Designing a nanobody against the UPF0201 protein ENU61_02145

The target is UPF0201 protein ENU61_02145 from a Nitrososphaeria archaeon, or possibly one domain of it: MYIKYFYSPFIYVMTGGMKIRIEAEVYPTESSEKVIQAAKNLFPTINFYLEDRGGVQIVVGEGAGLESLENLKNMFRNRRIRAAARSILRQSNLNGRMVFHMNKQAAYARQASFTEPFTESPLPPIKVEVEADDIDKLIEWLTE

The starting binder is a 112-residue nanobody: EVQLVESGGGLVQAGGSLRLSCVASGITVSDSSLAWYRQPPGNERDWVATIFESISVYADSVKGRFTVSRDNAKNTLYLQMNSLEPEDTATYYCWDEESDIWGQGTLVTVSS

The two are predicted to dock like this:
Amino acid sequence: MYIKYFYSPFIYVMTGGMKIRIEAEVYPTESSEKVIQAAKNLFPTINFYLEDRGGVQIVVGEGAGLESLENLKNMFRNRRIRAAARSILRQSNLNGRMVFHMNKQAAYARQASFTEPFTESPLPPIKVEVEADDIDKLIEWLTE
Amino acid sequence: EVQLVESGGGLVQAGGSLRLSCVASGITVSDSSLAWYRQPPGNERDWVATIFESISVYADSVKGRFTVSRDNAKNTLYLQMNSLEPEDTATYYCWDEESDIWGQGTLVTVSS
């Protein structure tokens, strides 16, 4: 019998050191179901749930291993934006930790589109945080 | 058909500035993944900068000196190059990732 928890240490250490955490703020004017669907469109193998942080609703998901990024990898290839993705992701690497932001509206429409946090967009982005032993190799694989 | 035409290259003294242009047809620059590359004499083509949607990213060697931008009304990509150094001497190319089309290049020579 095995029980899997939301952000348990088991996910943290199970798959060669690679883990992913996804967060998307839900504005009061948004549907939490649509925000979950947007995140699920990018990361279909991750289960998402709602957290309440001081009155702010956050969609949260955690995963581990390369399978959690396979769909995103396919989306970069299918849209022919692998070189752009590689360049953007390489700028986000901080000591084994990579943080990037995806456009929520594009994700709902099943498109992988990068955005900047806290600027110009009417809606907050989908924040993606990845930790791995070798982020450079992960980026190379993700954008090949 | 996609066409990219660079211009604005020339001879400039170290410390100087130039702005390169890349006029596009067959694509819309606001929707495209576009990049600048450069090929120093006798060397391979090196990535300089990328602009995609709201994000611009730069090679370490040019950060703080070069700025990529676009003018959607003119369907034109720009590279503003400041504080130029002799090591910036190269033929500069724009590239559209989706079509895999390159421009013909524009030569930049930075004299000491």
């Amino acid at each position: 019998m095995y029980i899997k928890y939301f952000y348990s240490p088991f996910i943290y250490v199970m798959t060669g050191g690679m883990k992913i955490r996804i967060e998307a703020e839900v504005y009061p004017t948004e549907s939490s179901e649509k925000v979950i669907q947007a995140a699920k469109n990018l990361f279909p193998t991750i289960n998402f749930y709602l957290e309440d942080r001081g009155g702010v609703q956050i969609v949260v998901g955690e995963g581990a291993g390369l399978e959690s990024l396979e769909n995103l990898k396919n989306m970069f290839r299918n849209r022919r934006i692998r070189a752009a993705a590689r360049s953007i992701l390489r700028q986000s690497n901080l000591n084994g930790r990579m943080v990037f932001h995806m456009n929520k509206q594009a994700a709902y429409a099943r498109q992988a589109s990068f955005t900047e946090p806290f600027t110009e967009s009417p809606l907050p982005p989908i924040k993606v945080e990845v930790e791995a032993d070798d982020i450079d190799k992960l980026i190379e694989w993700l954008t090949e | 058909e996609v066409q990219l035409v660079e211009s604005g290259g020339g001879l400039v003294q170290a410390g100087g500035s130039l702005r390169l242009s890349c006029v596009a047809s067959g694509i819309t620059v606001s929707d495209s993944s576009l990049a600048w590359y450069r090929q120093p004499p006798g060397n391979e083509r090196d990535w300089v900068a990328t602009i995609f949607e709201s994000i611009s990213v730069y090679a370490d060697s040019v950060k703080g000196r070069f700025t990529v931008s676009r003018d959607n009304a003119k369907n034109t990509l720009y590279l503003q190059m400041n504080s130029l150094e002799p090591e910036d001497t190269a033929t500069y190319y724009c590239w559209d990732e989706e079509s895999d089309i390159w421009g013909q290049g524009t030569l930049v020579t930075v004299s000491s």

The site on the target combines a mostly helical stretch, Arg79 to Gln91, with a loop, Ala112 to Glu116. The binder meets it mainly through CDR2 and CDR3. Numbering runs sequentially along each chain and follows no antibody scheme. All structures and outcomes here come from computation, not experiment. Each mutant is made from the running best, initially the starting binder, and compared with it.

1. Binder Val57 rests against target Ser87, Ile88 and Gln91, while binder Glu97 hydrogen-bonds to the target backbone at Arg82, Ala83 and Ala84. Does V57N+E97D enhance predicted binding? No, it is greatly diminished, and no reliable pose emerges. Aspartate may be too short to reach that backbone, or asparagine too polar beside target Ile88; the pair leaves the cause open.

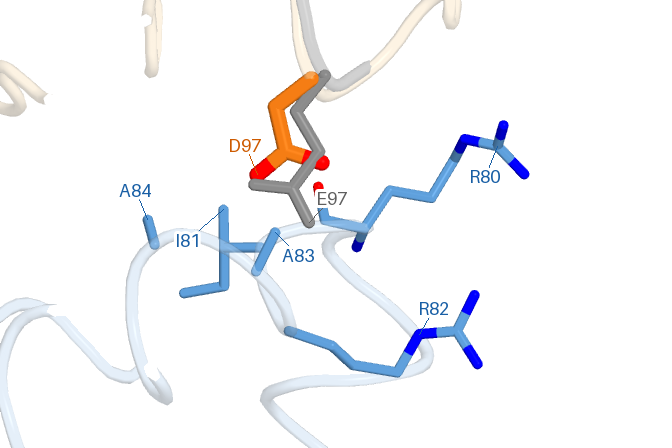
E97D laid onto the earlier pose by target Arg80 to Ala84, with the old side chain gray, the new one orange and target residues blue. Each close-up shows one of several predicted models, with close polar atoms joined by dashes; only those that persist from model to model count as bonds in the text.

2. Binder Ser56 has no lasting contact with the target. Is predicted binding up, down or flat after S56P? Far down, with no dependable placement of the binder. Proline restricts the backbone and removes its amide hydrogen, which could distort CDR2 between the contacting Ile55 and Val57.

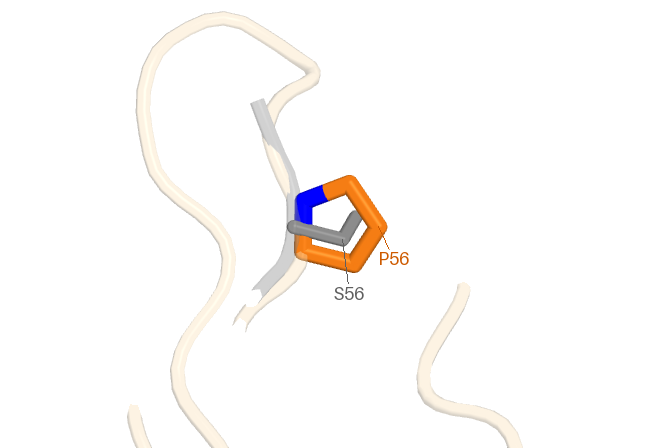
S56P, with no target residue near enough to draw.

3. Besides its hydrogen bonds, binder Glu97 lies against target Arg80, Ile81 and Ala83; binder Asp100 only grazes Arg80. What would you expect from E97T+D100S? Expect much weaker binding, as the modelled complex becomes uncertain. Losing glutamate's reach and charge seems the likelier cause, though neither replacement is tested alone.

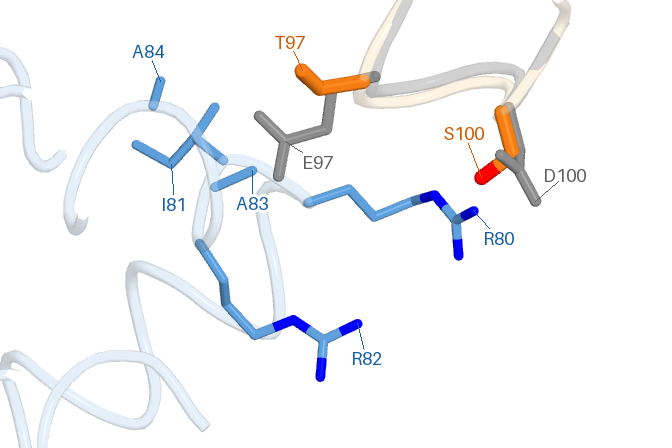
E97T+D100S laid onto the earlier pose by target Arg80 to Ala84.

4. Binder Thr50 touches target Ala84, one of the residues whose backbone binder Glu97 holds. With T50S+E97D, is the binder predicted to become less sticky? Yes, far less, and it has no trustworthy pose. Threonine's lost methyl may matter, but every mutant lacking Glu97 has fared badly. Its carboxylate plausibly caps exposed backbone amides near the start of the target helix.

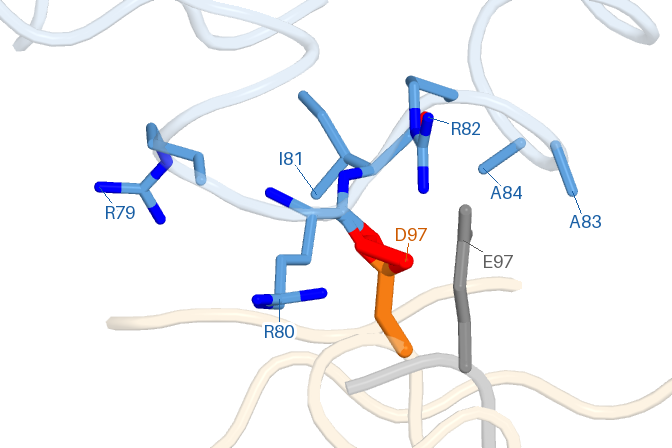
E97D beside target Arg79 to Ala84.

5. Binder Phe52 presses against target Arg79, Ile81, Ala84 and Phe114. Does F52I improve or worsen predicted binding? It improves it greatly, and this mutant becomes the running best. Ile52 keeps only target Ile81 and Ala84. Binder Glu53 and Glu98 settle against target Ser113 and Arg80 respectively, while binder Lys63 loses its hydrogen bond to target Gln91. A smaller hydrophobic side chain may let the surrounding loops seat better.

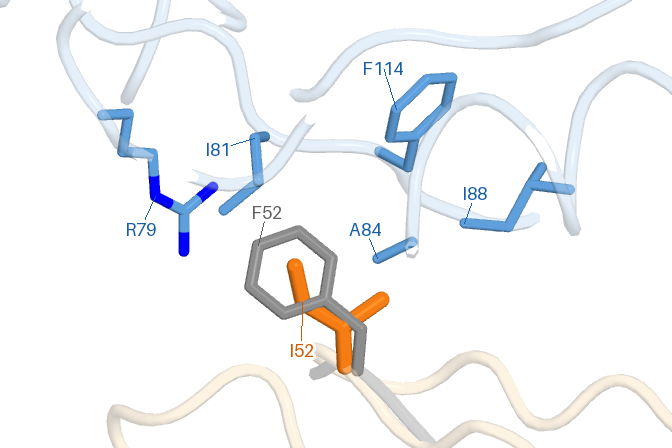
F52I among target Arg79, Ile81, Ala84, Ile88 and Phe114.

6. With Ile52 in place, binder Ser56 still makes no steady contact. Does S56P enhance modelled binding now? No, it is again sharply diminished, leaving the pose unresolved. The repeat suggests a backbone problem that the change at position 52 does not relieve.

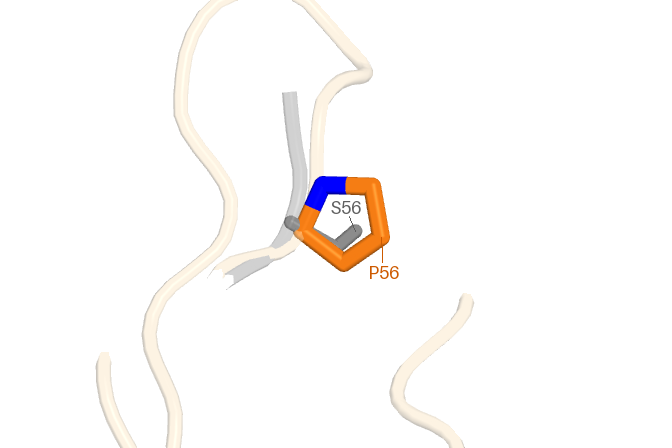
S56P laid onto the earlier pose, with no target residue in drawing range.

7. Binder Glu53 forms a salt bridge with target Arg79 and leans on target Ser113. Up, down or flat: predicted binding after E53D? Up, and the replacement is carried forward. Asp53 keeps both contacts and adds hydrogen bonds to target Ser113 and the Phe114 backbone. Among other gains and losses, binder Ser54 now hydrogen-bonds to target Thr115. The shorter side chain seems to place the same charge where it also fits the target loop.

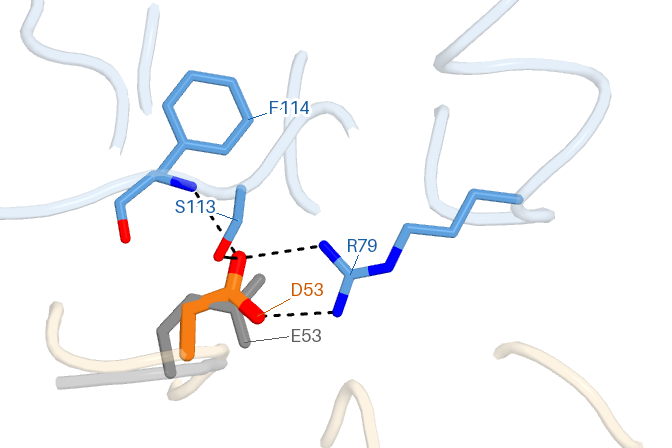
E53D with target Arg79, Ser113 and Phe114.

8. Binder Ser56 now brushes target Glu116. What would you expect from S56G? Expect weaker binding. Gly56 has no stable contact, and at target Gln91 a backbone hydrogen bond from binder Tyr58 replaces packing by binder Trp47. These shifts explain little; glycine may make CDR2 too flexible.

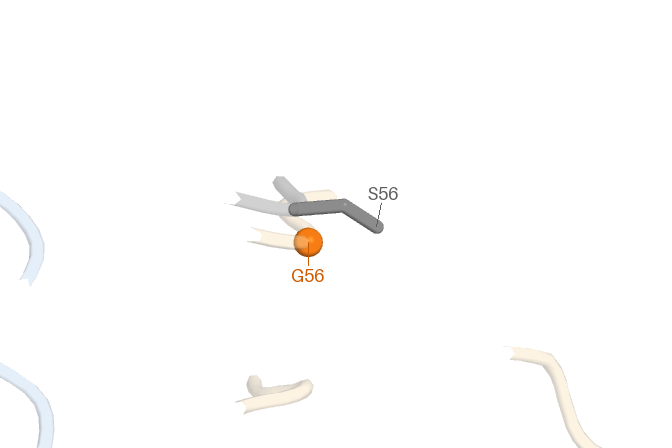
S56G, with no target residue close enough to show.

9. Binder Tyr58 only skims target Gln91. Does Y58I make the binder less sticky in the prediction? No, it is about equally sticky, so Tyr58 stays. Ile58 makes the same faint contact, suggesting that the aromatic ring adds little here.

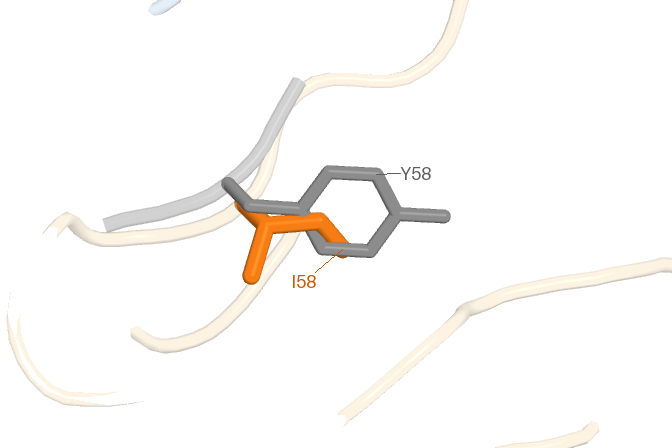
Y58I, with no target residue near enough to draw.

10. Binder Ile52 sits against target Ile81 and Ala84. Can you tell whether I52L improves or worsens computed binding? Neither; it looks neutral, and Ile52 remains. Leu52 also reaches target Ile88 and Phe114, without evident benefit. Either branched side chain apparently suits this hydrophobic patch.

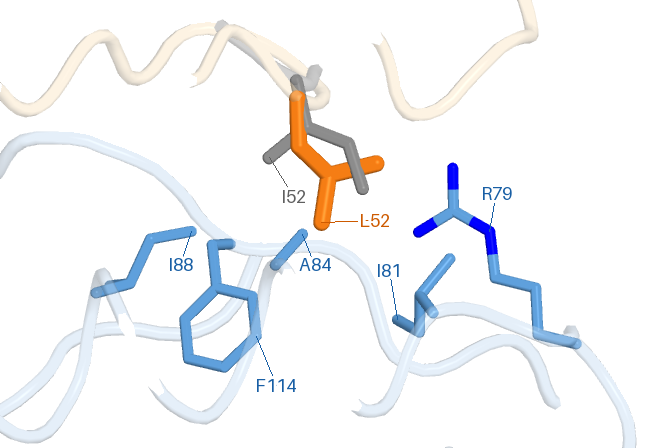
I52L among target Arg79, Ile81, Ala84, Ile88 and Phe114.

11. I52M+Y58L changes binder Ile52, on target Ile81 and Ala84, and binder Tyr58, at the edge of target Gln91. Is predicted binding enhanced? No, diminished. Met52 adds target Phe114 and Leu58 stays marginal, so the contacts do not explain the loss. Ordering a flexible methionine may carry a cost, but Leu58 could also be responsible.

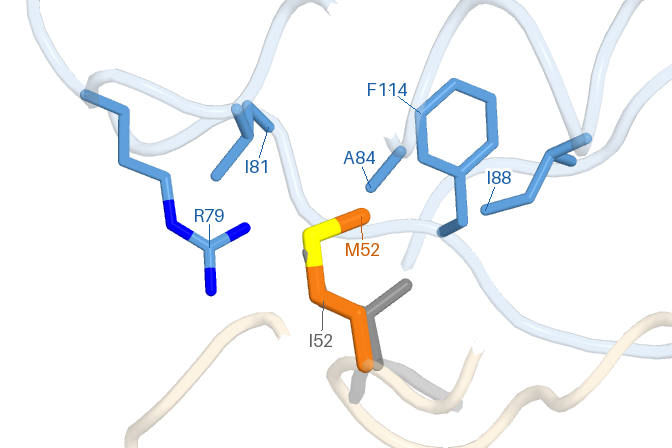
I52M among target Arg79, Ile81, Ala84, Ile88 and Phe114.

12. Binder Asp53 pairs with target Arg79 and hydrogen-bonds to target Ser113 and the Phe114 backbone. Is predicted binding up, down or flat after D53L? Far down, without a credible pose. Leucine has a similar branched shape but offers neither charge nor side-chain hydrogen bonds, which this polar spot probably needs.

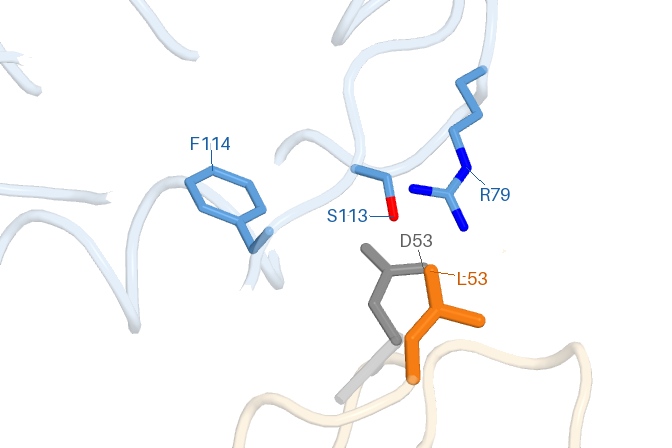
D53L laid onto the earlier pose by target Arg79, Ser113 and Phe114.

13. Binder Ser54 hydrogen-bonds to target Thr115. What would you expect from S54D? Expect roughly unchanged binding; the running best stands. Asp54 rests against Thr115 without the hydrogen bond, which suggests that the bond is dispensable.

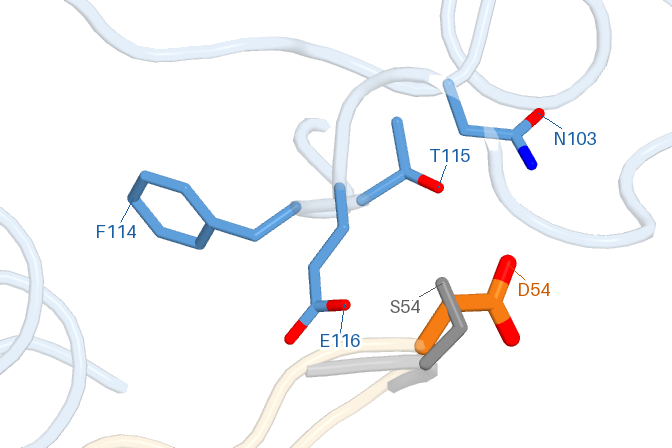
S54D near target Asn103, Phe114, Thr115 and Glu116.

14. S54G removes the binder side chain that faces target Thr115 altogether. Does the modelled binder become less sticky? No, it is about as sticky, and Ser54 is kept. Gly54 has no persistent contact, so this side chain probably contributes little.

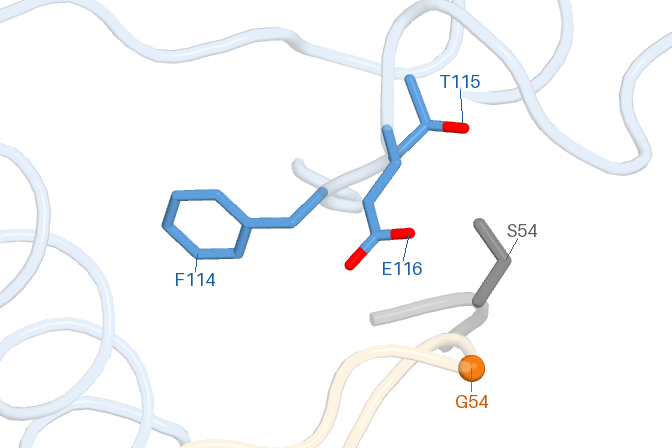
S54G near target Phe114, Thr115 and Glu116.

15. D53Q puts a neutral amide where binder Asp53 engages target Arg79, Ser113 and Phe114. Does it improve or worsen predicted binding? It worsens it greatly. Gln53 retains only the hydrogen bond to Ser113, losing the salt bridge and the bond to the Phe114 backbone. Polarity alone seems insufficient without a short reach and a negative charge.

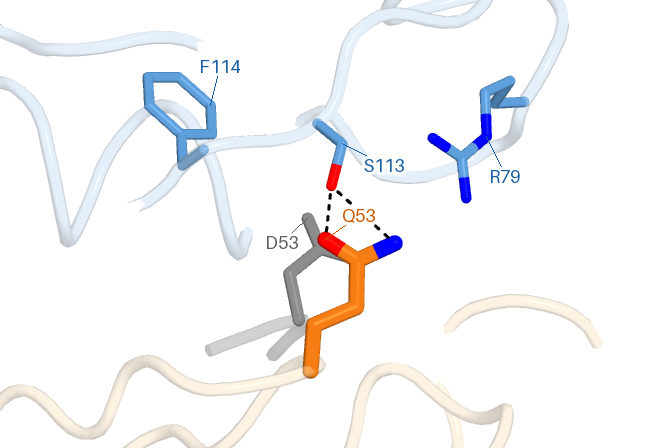
D53Q with target Arg79, Ser113 and Phe114.

16. D53L+V57T alters that same binder aspartate along with binder Val57, which lies on target Ser87, Ile88 and Gln91. Is predicted binding enhanced? No, it is severely diminished, and the binder cannot be placed reliably. D53L does this by itself, so the mutant says little about Thr57.

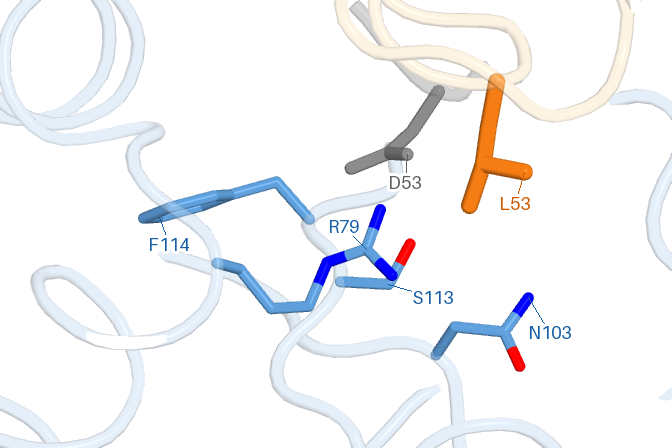
D53L near target Arg79, Asn103, Ser113 and Phe114.

17. Binder Val57 meets target Ser87, Ile88 and Gln91, and binder Glu98 lies against target Arg80. Up, down or flat: predicted binding after V57A+E98Q? Up, and both replacements are kept. Both positions retain their contacts, and Gln98 adds a hydrogen bond to the target Arg79 backbone. Binder Ile52 reaches target Ile88, and binder Ser54 bonds backbone to backbone with target Phe114, though its bond to Thr115 and some contacts with target Gln91 go. Alanine may let CDR2 sit closer, and glutamine can donate a hydrogen bond where glutamate cannot, but the credit cannot be divided.

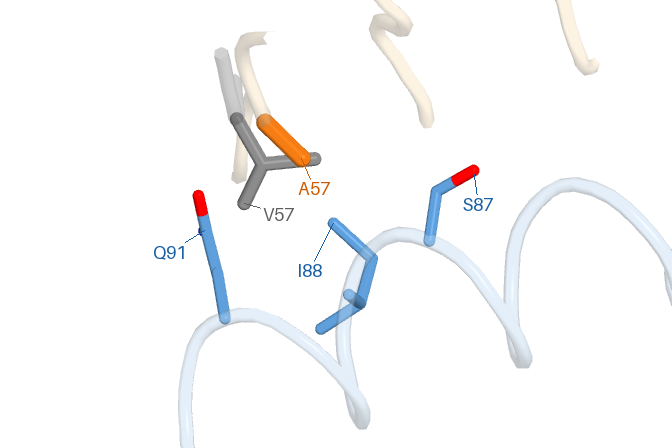
V57A against target Ser87, Ile88 and Gln91.

The best design overall carries F52I+E53D+V57A+E98Q and is predicted to bind far better than the start, with a confidently modelled interface: EVQLVESGGGLVQAGGSLRLSCVASGITVSDSSLAWYRQPPGNERDWVATIIDSISAYADSVKGRFTVSRDNAKNTLYLQMNSLEPEDTATYYCWDEQSDIWGQGTLVTVSS

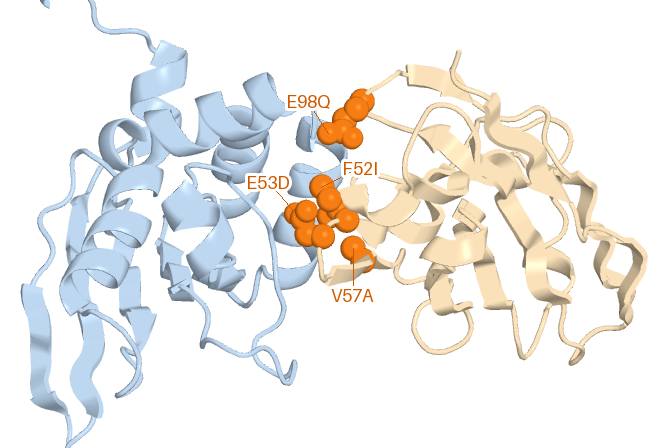
The whole final complex, with the target pale blue, the binder pale orange and side chains that differ from the start as orange spheres.

Against this target, the predictions favor two acidic anchors on the binder. One is a short Asp53 joining target Arg79 to the loop at Ser113 and Phe114. The other is a longer Glu97 reaching the target backbone from Arg82 to Ala84, though its importance is inferred from double mutants. On the hydrophobic patch around target Ile81 and Ala84, they favor isoleucine or leucine over phenylalanine at binder position 52. Small Ala57 and neutral, polar Gln98 are favored as a pair. Binder Trp47, Thr50, Ile55 and Trp95 supply further packing that is not tested separately, while positions 54 and 58 tolerate the single replacements tried. The predictions argue against uncharged residues at binder position 53, shortening Glu97, and proline or glycine in place of Ser56.